The target is a DUF3874 domain-containing protein from the bacterium Paraprevotella; the stretch shown may be one domain of it. The binder is a nanobody, a single antibody domain that usually grips its target through three loops, CDR1 to CDR3.

Target sequence: CPAEEAFARHFRAARPDEEALSVSLPELIALLRKRQPGTLTSIGMQEFSRALVAAGVERRHTEKGNRYQIVPLKTSNSYNQHFCKKS
Starting nanobody: EVQLVESGGGLVQAGGFLRLSCELRGSISNILSMAWFRQAPGKEREFVAGMVLEESYAEFVKGRFTISRDNAKSTVYLQMSSLKPEDTAIYFCARKKNLDVGPFRPEDLYWGRGTQVTVSS

Backbone model:
């Protein structure tokens, strides 16, 4: 789950009533690749989407597709490395 | 609903410094998509500086201005240095209506009322 681990290092789910960036999955992947070059070589889009939603990221359906509500972390954070392996 | 209130403008000598402030009112916990624009008399508003995830600046800024934020005060700043008479304008704070990572398009922004900056020679 490299994509989920990369997400957790740089972003988090928006809290209720919190202003958030609204991004598509391709936009989010581009942001992650910029922040961690070479990290995202193979990505299961449906798996990534499910992991984000399971981690509490709000998905909004729009006329231009699904958009995910995220907030950038100010510094690197290691606390979220494990969420994609939950069972 | 977000309300933007600019302040800090005034009259300053060429080569001088000013810090503009933009207070965001409306219970905003993070400042994610903000920009400064300016408009001289008879001209269109032009982009000065913006901040989505990273800072961006118009070419004419040339390192003289810095955009920054203070989330605890719900405030965005424009630190202006080495001011020139051509920097004379009304400076507007702007925020995206939809918080995305795209460019700052004027039609997609909420605008403040502006603060006047006048730079004398």
């Amino acid at each position: 789950c490299p994509a989920e681990e990369a997400f957790a290092r740089h972003f988090r789910a928006a809290r209720p009533d919190e202003e958030a960036l609204s991004v598509s999955l391709p936009e989010l992947i581009a942001l992650l690749r910029k922040r961690q070059p070479g990290t995202l070589t193979s990505i299961g889009m449906q798996e990534f989407s499910r992991a984000l939603v399971a981690a509490g990221v709000e998905r909004r359906h729009t006329e231009k597709g699904n958009r995910y509500q995220i907030v950038p972390l100010k510094t690197s954070n290691s606390y979220n490395q494990h969420f994609c392996k939950k069972s | 609903e977000v309300q933007l209130v600019e302040s800090g403008g005034g009259l300053v000598q060429a080569g001088g410094f000013l810090r503009l402030s933009c207070e965001l009112r409306g219970s905003i916990s993070n400042i994610l998509s903000m920009a400064w624009f300016r408009q001289a008399p008879g001209k269109e508003r032009e982009f000065v500086a913006g901040m989505v995830l990273e800072e961006s600046y118009a070419e004419f800024v040339k390192g003289r201005f810095t955009i920054s934020r203070d989330n605890a005060k719900s405030t965005v700043y424009l630190q202006m240095s080495s001011l020139k008479p051509e920097d004379t304008a009304i400076y507007f704070c702007a925020r995206k209506k939809n918080l995305d990572v795209g460019p700052f398009r004027p039609e997609d922004l909420y605008w403040g009322r502006g603060t006047q900056v006048t730079v004398s020679s």

Residues are numbered sequentially along each chain as shown. The site on the target has a nonpolar centre, formed by Ala20, Leu21, Val23, Leu31 and Pro72. Acidic residues Asp17, Glu18, Glu19 and Glu27 lie around it, as do basic Lys34, Arg35 and Arg67.

In the starting nanobody, CDR1 offers Asn30, hydrogen-bonded to target Glu18, and Leu32, which rests on Ala20, Leu21 and Pro72. In CDR2, Leu53 covers Phe11, Leu21, Leu31 and Pro72, while Glu54 forms a salt bridge with Lys34. In CDR3, Arg95 pairs with Glu19, Leu99 touches Glu19 and Ala20 and shares a backbone-backbone hydrogen bond with Ser22, and Val101 meets Val23 and Glu27.

Both the structures and the binding outcomes here are a computer model's presumably reasonable guesses; none is a measurement. "The parent" is the best design so far, and each variant is built from it.

### Variant 1: positions 53 and 100

Problem: Would you kindly say whether the variant with leucine 53 to alanine and aspartate 100 to tryptophan is a gain or a loss for binding?

Solution: Seemingly a loss, by prediction, so the parent stays. In the parent, Leu53 covers target residues Phe11, Leu21, Leu31 and Pro72, while Asp100 only grazes Leu21, Ser22 and Arg67. The model finds no reliable placement for the variant, so there are no new contacts to read. Alanine's smaller nonpolar surface may contribute, but the two mutations are not separated.

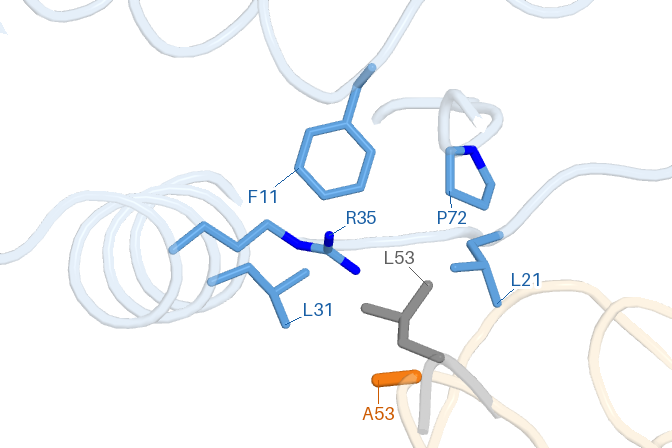
Close-up of leucine 53 to alanine, laid onto the earlier design's pose, with target residues Phe11, Leu21, Leu31, Arg35 and Pro72; the old side chain is gray, the new one orange and the target blue. Each close-up shows one of several predicted models, with close polar atoms joined by dashes; the text follows the consensus of the predictions, so the two can differ.

### Variant 2: position 29

Problem: Does the serine 29 to threonine variant bind the target less well than the parent?

Solution: No, it is predicted to bind better, and it becomes the parent. Ser29, in CDR1, has only slight contact with target Glu18 and Glu19. Thr29 rests against Glu18 and forms hydrogen bonds with Glu19 through both its backbone and its side chain. Neighbouring Asn30 also settles against Glu18. Threonine keeps serine's hydroxyl and adds a methyl group, which plausibly suits this polar edge.

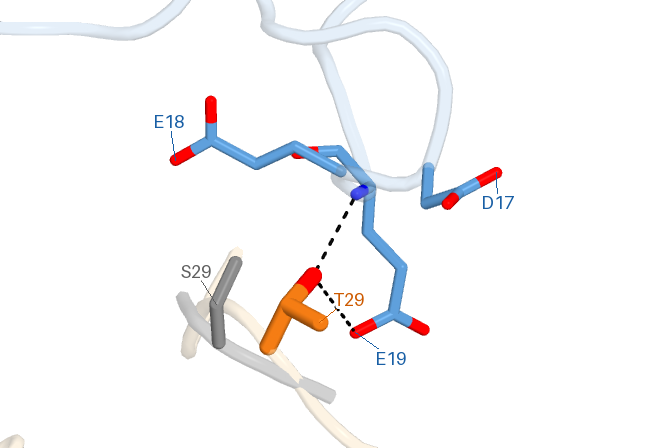
Close-up of serine 29 to threonine, with target residues Asp17, Glu18 and Glu19.

### Variant 3: positions 32, 95 and 99

Problem: Were the binder to carry leucine 32 to threonine, arginine 95 to tyrosine and leucine 99 to tyrosine, how would it fare relative to the parent?

Solution: Likely far worse, according to the model, and the parent is kept. Before the change, Leu32 covers target Ala20, Leu21 and Pro72, Arg95 forms a salt bridge with Glu19, and Leu99 touches Glu19 and Ala20. None of the replacements has a dependable modelled position. Losing the positive charge opposite Glu19 may hurt, but three mutations arrive together and none can be blamed alone.

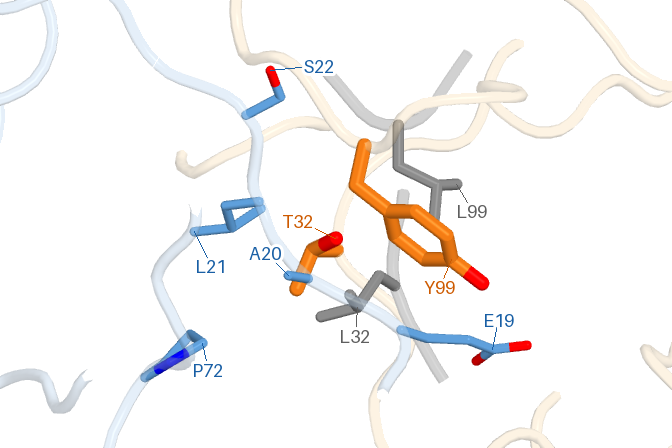
Close-up of leucine 99 to tyrosine and leucine 32 to threonine, with target residues Glu19, Ala20, Leu21, Ser22 and Pro72.

### Variant 4: positions 27, 99 and 100

Problem: Would you kindly say whether serine 27 to asparagine, leucine 99 to histidine and aspartate 100 to histidine, taken together, are a gain or a loss for binding?

Solution: Seemingly neither; the prediction is a wash, and the parent remains. Position 27 has only a glancing contact with target Glu19 before and after. His99 gives up Leu99's contact with Glu19 but touches Ala20 and Leu21, and keeps the backbone bond to Ser22. His100 now rests on Arg67, and Leu32 gains contact with Glu19. The modest gains and losses may simply offset one another.

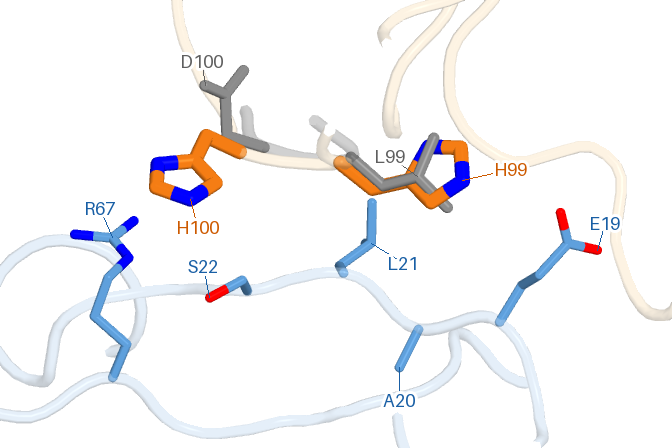
Close-up of leucine 99 to histidine and aspartate 100 to histidine, with target residues Glu19, Ala20, Leu21, Ser22 and Arg67.

### Variant 5: position 99

Problem: Does the leucine 99 to tryptophan variant bind the target less well than the parent?

Solution: Yes, far less well by prediction, so the parent is unchanged. Leu99 touches target Glu19 and Ala20 and holds Ser22 backbone to backbone. The model gives Trp99 no trustworthy position, so the contacts cannot explain the drop. One possibility is that so large a side chain does not fit among these particular neighbours.

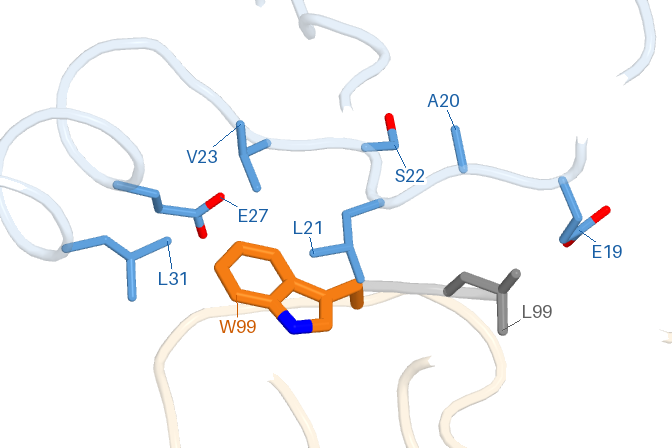
Close-up of leucine 99 to tryptophan, with target residues Glu19, Ala20, Leu21, Ser22, Val23, Glu27 and Leu31.

### Variant 6: positions 99 and 101

Problem: Were the binder to carry leucine 99 to asparagine and valine 101 to leucine, how would it fare relative to the parent?

Solution: Likely better, the model suggests, and this variant is the new parent. The side chain of Asn99 hydrogen-bonds to the backbone of target Ala20 and touches Leu21, with the backbone bond to Ser22 intact. Leu101 keeps Val101's contacts with Val23 and Glu27 and adds Leu31. Leu32 gains Glu19, while Thr29 loses two of its hydrogen bonds there. Leucine's extra nonpolar surface may help, but the pair is not separated.

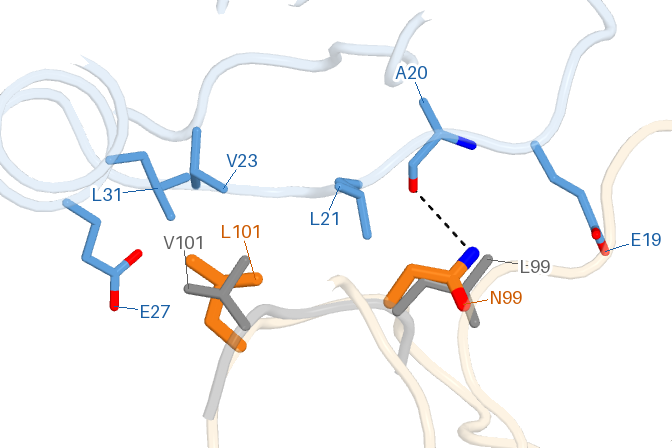
Close-up of leucine 99 to asparagine and valine 101 to leucine, with target residues Glu19, Ala20, Leu21, Val23, Glu27 and Leu31.

### Variant 7: positions 95 and 99

Problem: Would you kindly say whether the variant with arginine 95 to lysine and asparagine 99 to tryptophan is a gain or a loss?

Solution: Seemingly a gain, again by prediction, and it becomes the parent. Lys95 preserves the salt bridge with target Glu19. Trp99 gives up Asn99's side-chain hydrogen bond but covers Glu19, Ala20, Leu21 and Pro72, keeping the backbone bond to Ser22. Leu101 also reaches Leu21, while Thr29 and Asn30 lose contacts with Glu18 and Glu19. The broad aromatic surface may repay those losses. Tryptophan fails here in variant 5, where residues 95 and 101 differ, so its value seems to depend on its surroundings.

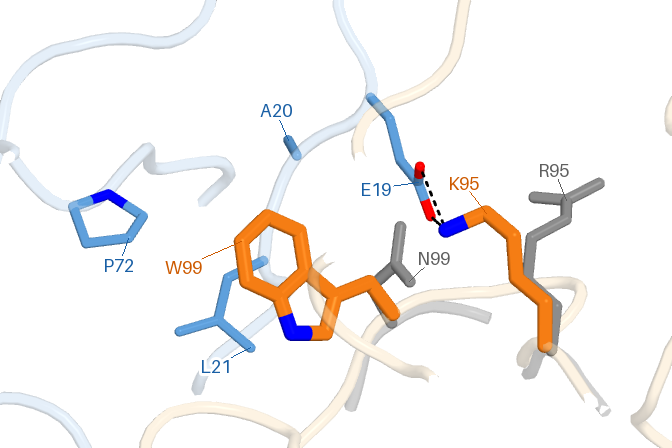
Close-up of asparagine 99 to tryptophan and arginine 95 to lysine, with target residues Glu19, Ala20, Leu21 and Pro72.

### Variant 8: position 99

Problem: Does the tryptophan 99 to lysine variant bind the target less well than the parent?

Solution: Yes, far less well in the model's estimate, and the parent stands. Trp99 spreads over target Glu19, Ala20, Leu21 and Pro72; Lys99 touches only Ala20, though the backbone bond to Ser22 survives. The binder shifts, bringing Leu32 onto Ala20, Leu21 and Pro72 but taking Leu101 off Leu21. A charged side chain is probably a poor replacement for an aromatic one on this nonpolar surface.

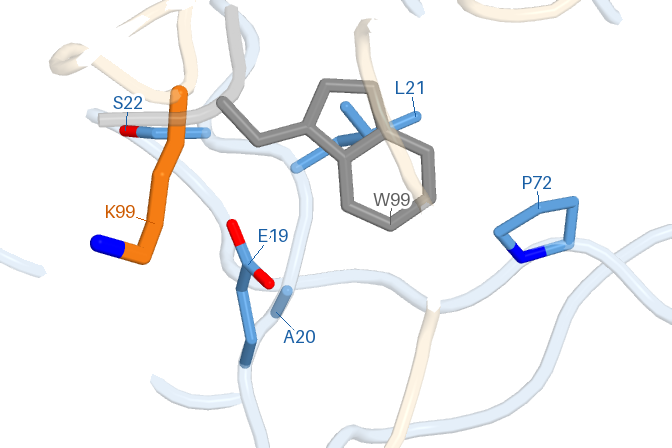
Close-up of tryptophan 99 to lysine, with target residues Glu19, Ala20, Leu21, Ser22 and Pro72.

### Variant 9: positions 30 and 99

Problem: Were the binder to carry asparagine 30 to tryptophan and tryptophan 99 to leucine, how would it fare relative to the parent?

Solution: Likely worse, on the computed evidence, so the parent is retained. Trp30 has no more than the faint contact with target Glu19 that Asn30 has. Leu99 keeps Glu19, Ala20, Leu21 and the backbone bond to Ser22, but loses Pro72, and the binder shifts. Trp30 may add bulk without useful contact, though this pair cannot show which mutation matters.

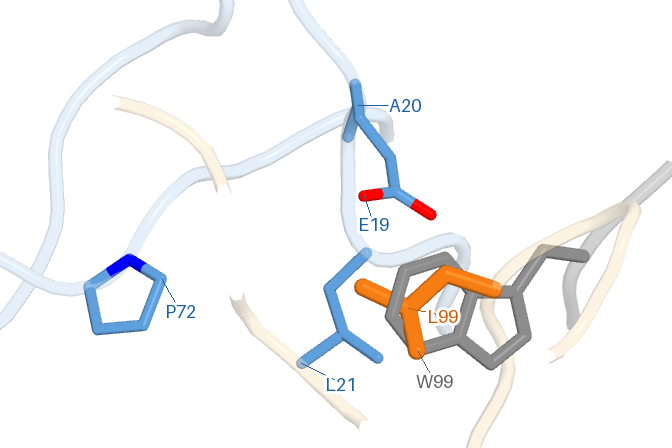
Close-up of tryptophan 99 to leucine, with target residues Glu19, Ala20, Leu21 and Pro72.

### Variant 10: position 101

Problem: Would you kindly say whether the leucine 101 to tryptophan variant is a gain or a loss for binding?

Solution: Seemingly a loss, and a large one by prediction; the parent does not change. Leu101 sits against target Leu21, Val23, Glu27 and Leu31. With Trp101 the model settles on no convincing arrangement. Tryptophan is nonpolar too, so its size is the likelier difficulty.

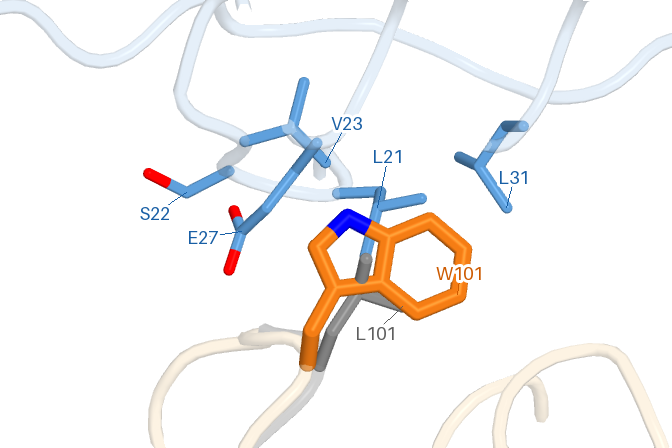
Close-up of leucine 101 to tryptophan, laid onto the earlier design's pose, with target residues Leu21, Ser22, Val23, Glu27 and Leu31.

### Variant 11: positions 29 and 101

Problem: Does the variant with threonine 29 to valine and leucine 101 to methionine bind the target less well than the parent?

Solution: Yes, far less well as modelled, and the parent is kept. Position 29 has only slight contact with target Glu19 either way. Met101 holds Leu21 and Glu27 but loses Val23 and Leu31, and the binder shifts, with Asn30 now resting on Glu19. The lost nonpolar contacts may matter, but valine 29 is not ruled out as a cause.

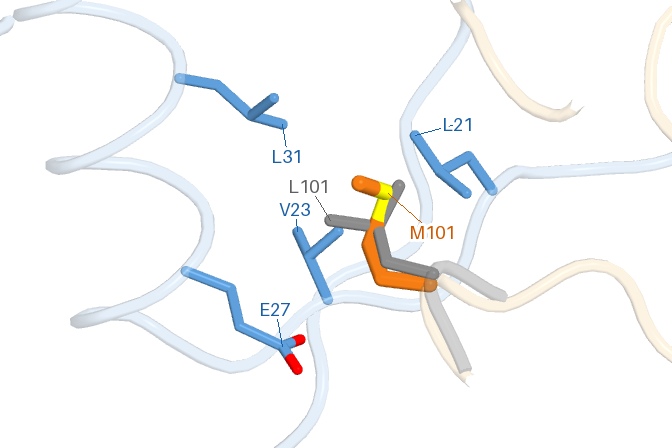
Close-up of leucine 101 to methionine, with the old binder laid onto the new pose and target residues Leu21, Val23, Glu27 and Leu31.

### Variant 12: positions 53 and 101

Problem: Were the binder to carry leucine 53 to valine and leucine 101 to phenylalanine, how would it fare relative to the parent?

Solution: Likely far worse, by the model's reckoning, so the parent remains. Leu53 covers target Leu21, Leu31 and Pro72; Leu101 covers Leu21, Val23, Glu27 and Leu31. Neither replacement can be placed with confidence. Both side chains stay nonpolar, so altered size is a reasonable suspect, with the blame undivided.

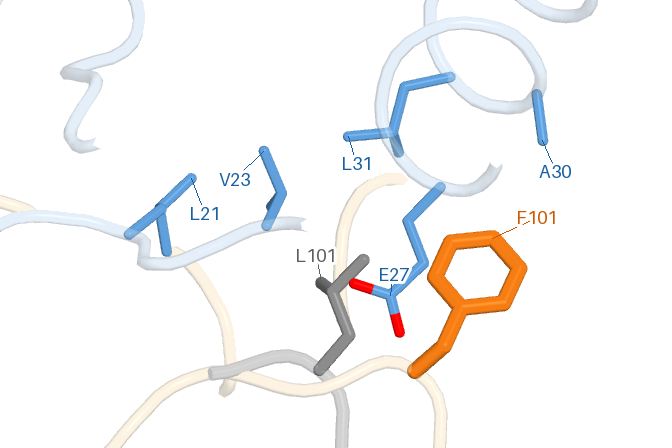
Close-up of leucine 101 to phenylalanine, with target residues Leu21, Val23, Glu27, Ala30 and Leu31.

### Variant 13: positions 28, 30 and 33

Problem: Would you kindly say whether isoleucine 28 to asparagine, asparagine 30 to histidine and serine 33 to glycine together make a gain or a loss?

Solution: Seemingly a gain, as far as prediction goes, and this variant becomes the parent. Ile28 has no lasting contact with the target. The side chain of Asn28 hydrogen-bonds to the backbone of Asp17, and its backbone pairs with that of Glu19. His30 rests on Glu19 and hydrogen-bonds to it through its own backbone. Gly33 loses only a slight touch on Glu19. The binder shifts, moving its Arg105 away from the like charge of target Lys64. Polar residues plausibly suit this acidic edge, but the three mutations share the credit.

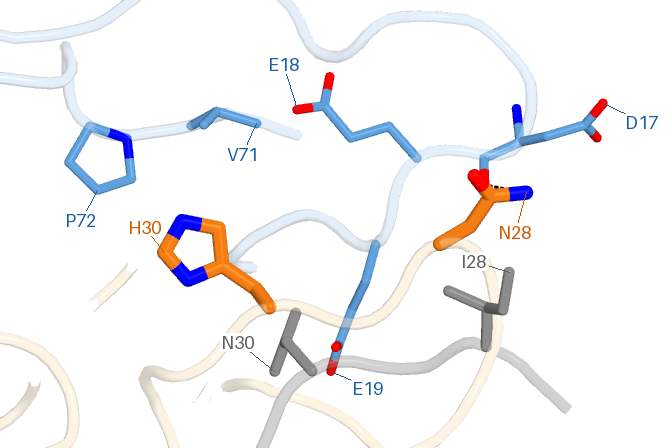
Close-up of asparagine 30 to histidine and isoleucine 28 to asparagine, with target residues Asp17, Glu18, Glu19, Val71 and Pro72.

### Variant 14: position 98

Problem: Does the asparagine 98 to lysine variant bind the target less well than the parent?

Solution: Yes, far less well, the model predicts, and the parent stays. Residue 98, in CDR3, has no steady contact with the target before or after. Yet the binder shifts, and Asn28 loses its contacts with Asp17 and its backbone bond to Glu19. The contacts show what is lost, but not why lysine 98 causes it.

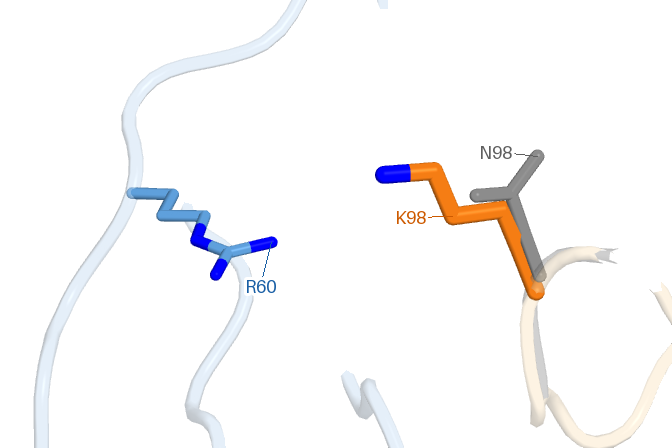
Close-up of asparagine 98 to lysine, with target residue Arg60.

### Variant 15: position 99

Problem: Were the binder to carry tryptophan 99 to leucine, how would it fare relative to the parent?

Solution: Likely on par with it, by prediction, so the parent is not replaced. Leu99 keeps target Glu19, Ala20, Leu21 and the backbone bond to Ser22. It loses Pro72, but Leu32 picks that residue up, which may balance the account. Since this mutation alone costs little here, the loss in variant 9 may owe more to tryptophan 30, although the parents differ.

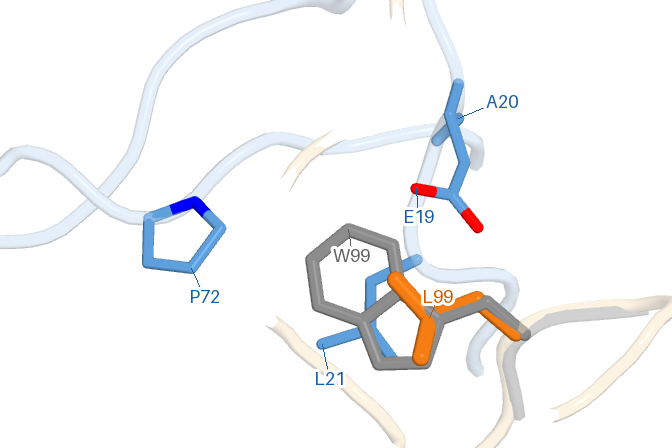
Close-up of tryptophan 99 to leucine, with target residues Glu19, Ala20, Leu21 and Pro72.

### Variant 16: positions 32 and 53

Problem: Would you kindly say whether the variant with leucine 32 to arginine and leucine 53 to valine is a gain or a loss for binding?

Solution: Seemingly a loss, and a large one in the prediction; the parent is unchanged. Leu32 barely meets target Pro72, whereas Arg32 forms a salt bridge with Glu18 and a hydrogen bond to the backbone of Glu19. It also comes near the like charge of Arg12. Val53 keeps Pro72 but loses Leu21 and Leu31. The binder shifts, and Asn28 trades its Asp17 contacts and backbone bond for a hydrogen bond to Glu19. The new salt bridge apparently does not make up for the losses, whichever mutation causes them.

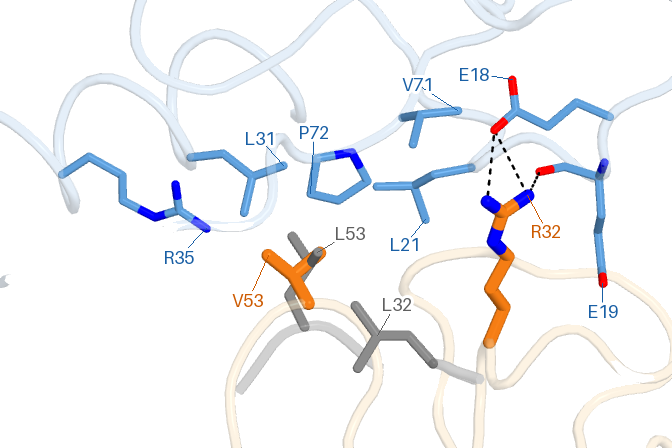
Close-up of leucine 53 to valine and leucine 32 to arginine, with target residues Glu18, Glu19, Leu21, Leu31, Arg35, Val71 and Pro72.

### The best design

The overall best is variant 13, predicted to bind far better than the starting nanobody.

Final sequence: EVQLVESGGGLVQAGGFLRLSCELRGSNTHILGMAWFRQAPGKEREFVAGMVLEESYAEFVKGRFTISRDNAKSTVYLQMSSLKPEDTAIYFCAKKKNWDLGPFRPEDLYWGRGTQVTVSS

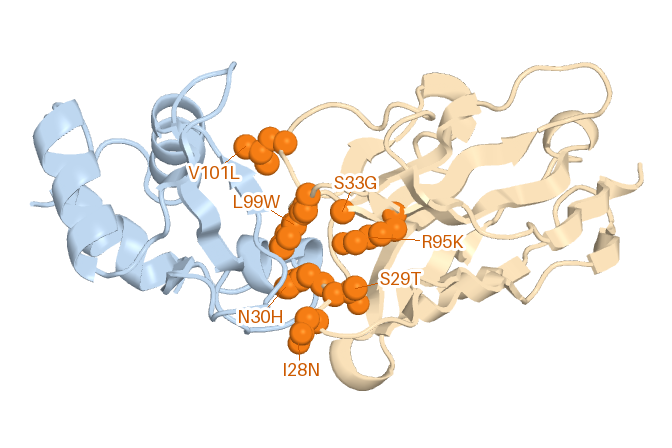
The whole final complex, with the target pale blue, the binder pale orange and the side chains that differ from the start shown as orange spheres.

### What this target wants from a binder

The predictions favor nonpolar side chains over the centre of the site. At position 101 they favor leucine: tryptophan alone is far worse, and methionine and phenylalanine appear only in failing pairs. Position 53 is best left as leucine, since alanine and valine occur only in losing combinations, though neither is tested alone. Position 99 is more tolerant. Tryptophan and leucine come out level in the best design, but lysine is far worse in a closely related parent, and tryptophan fails in an early one.

Around the centre, charge and polarity matter more. A positive residue at 95, arginine or lysine, pairs with target Glu19, and Glu54, never varied, pairs with Lys34. In CDR1, threonine 29 helps when introduced alone, while asparagine 28 and histidine 30 belong to a successful trio whose shares are unknown. Bulk at position 30 and changes to leucine 32 look risky, though each is tested only in company. Lysine at 98 is best avoided, even though the contacts do not explain why.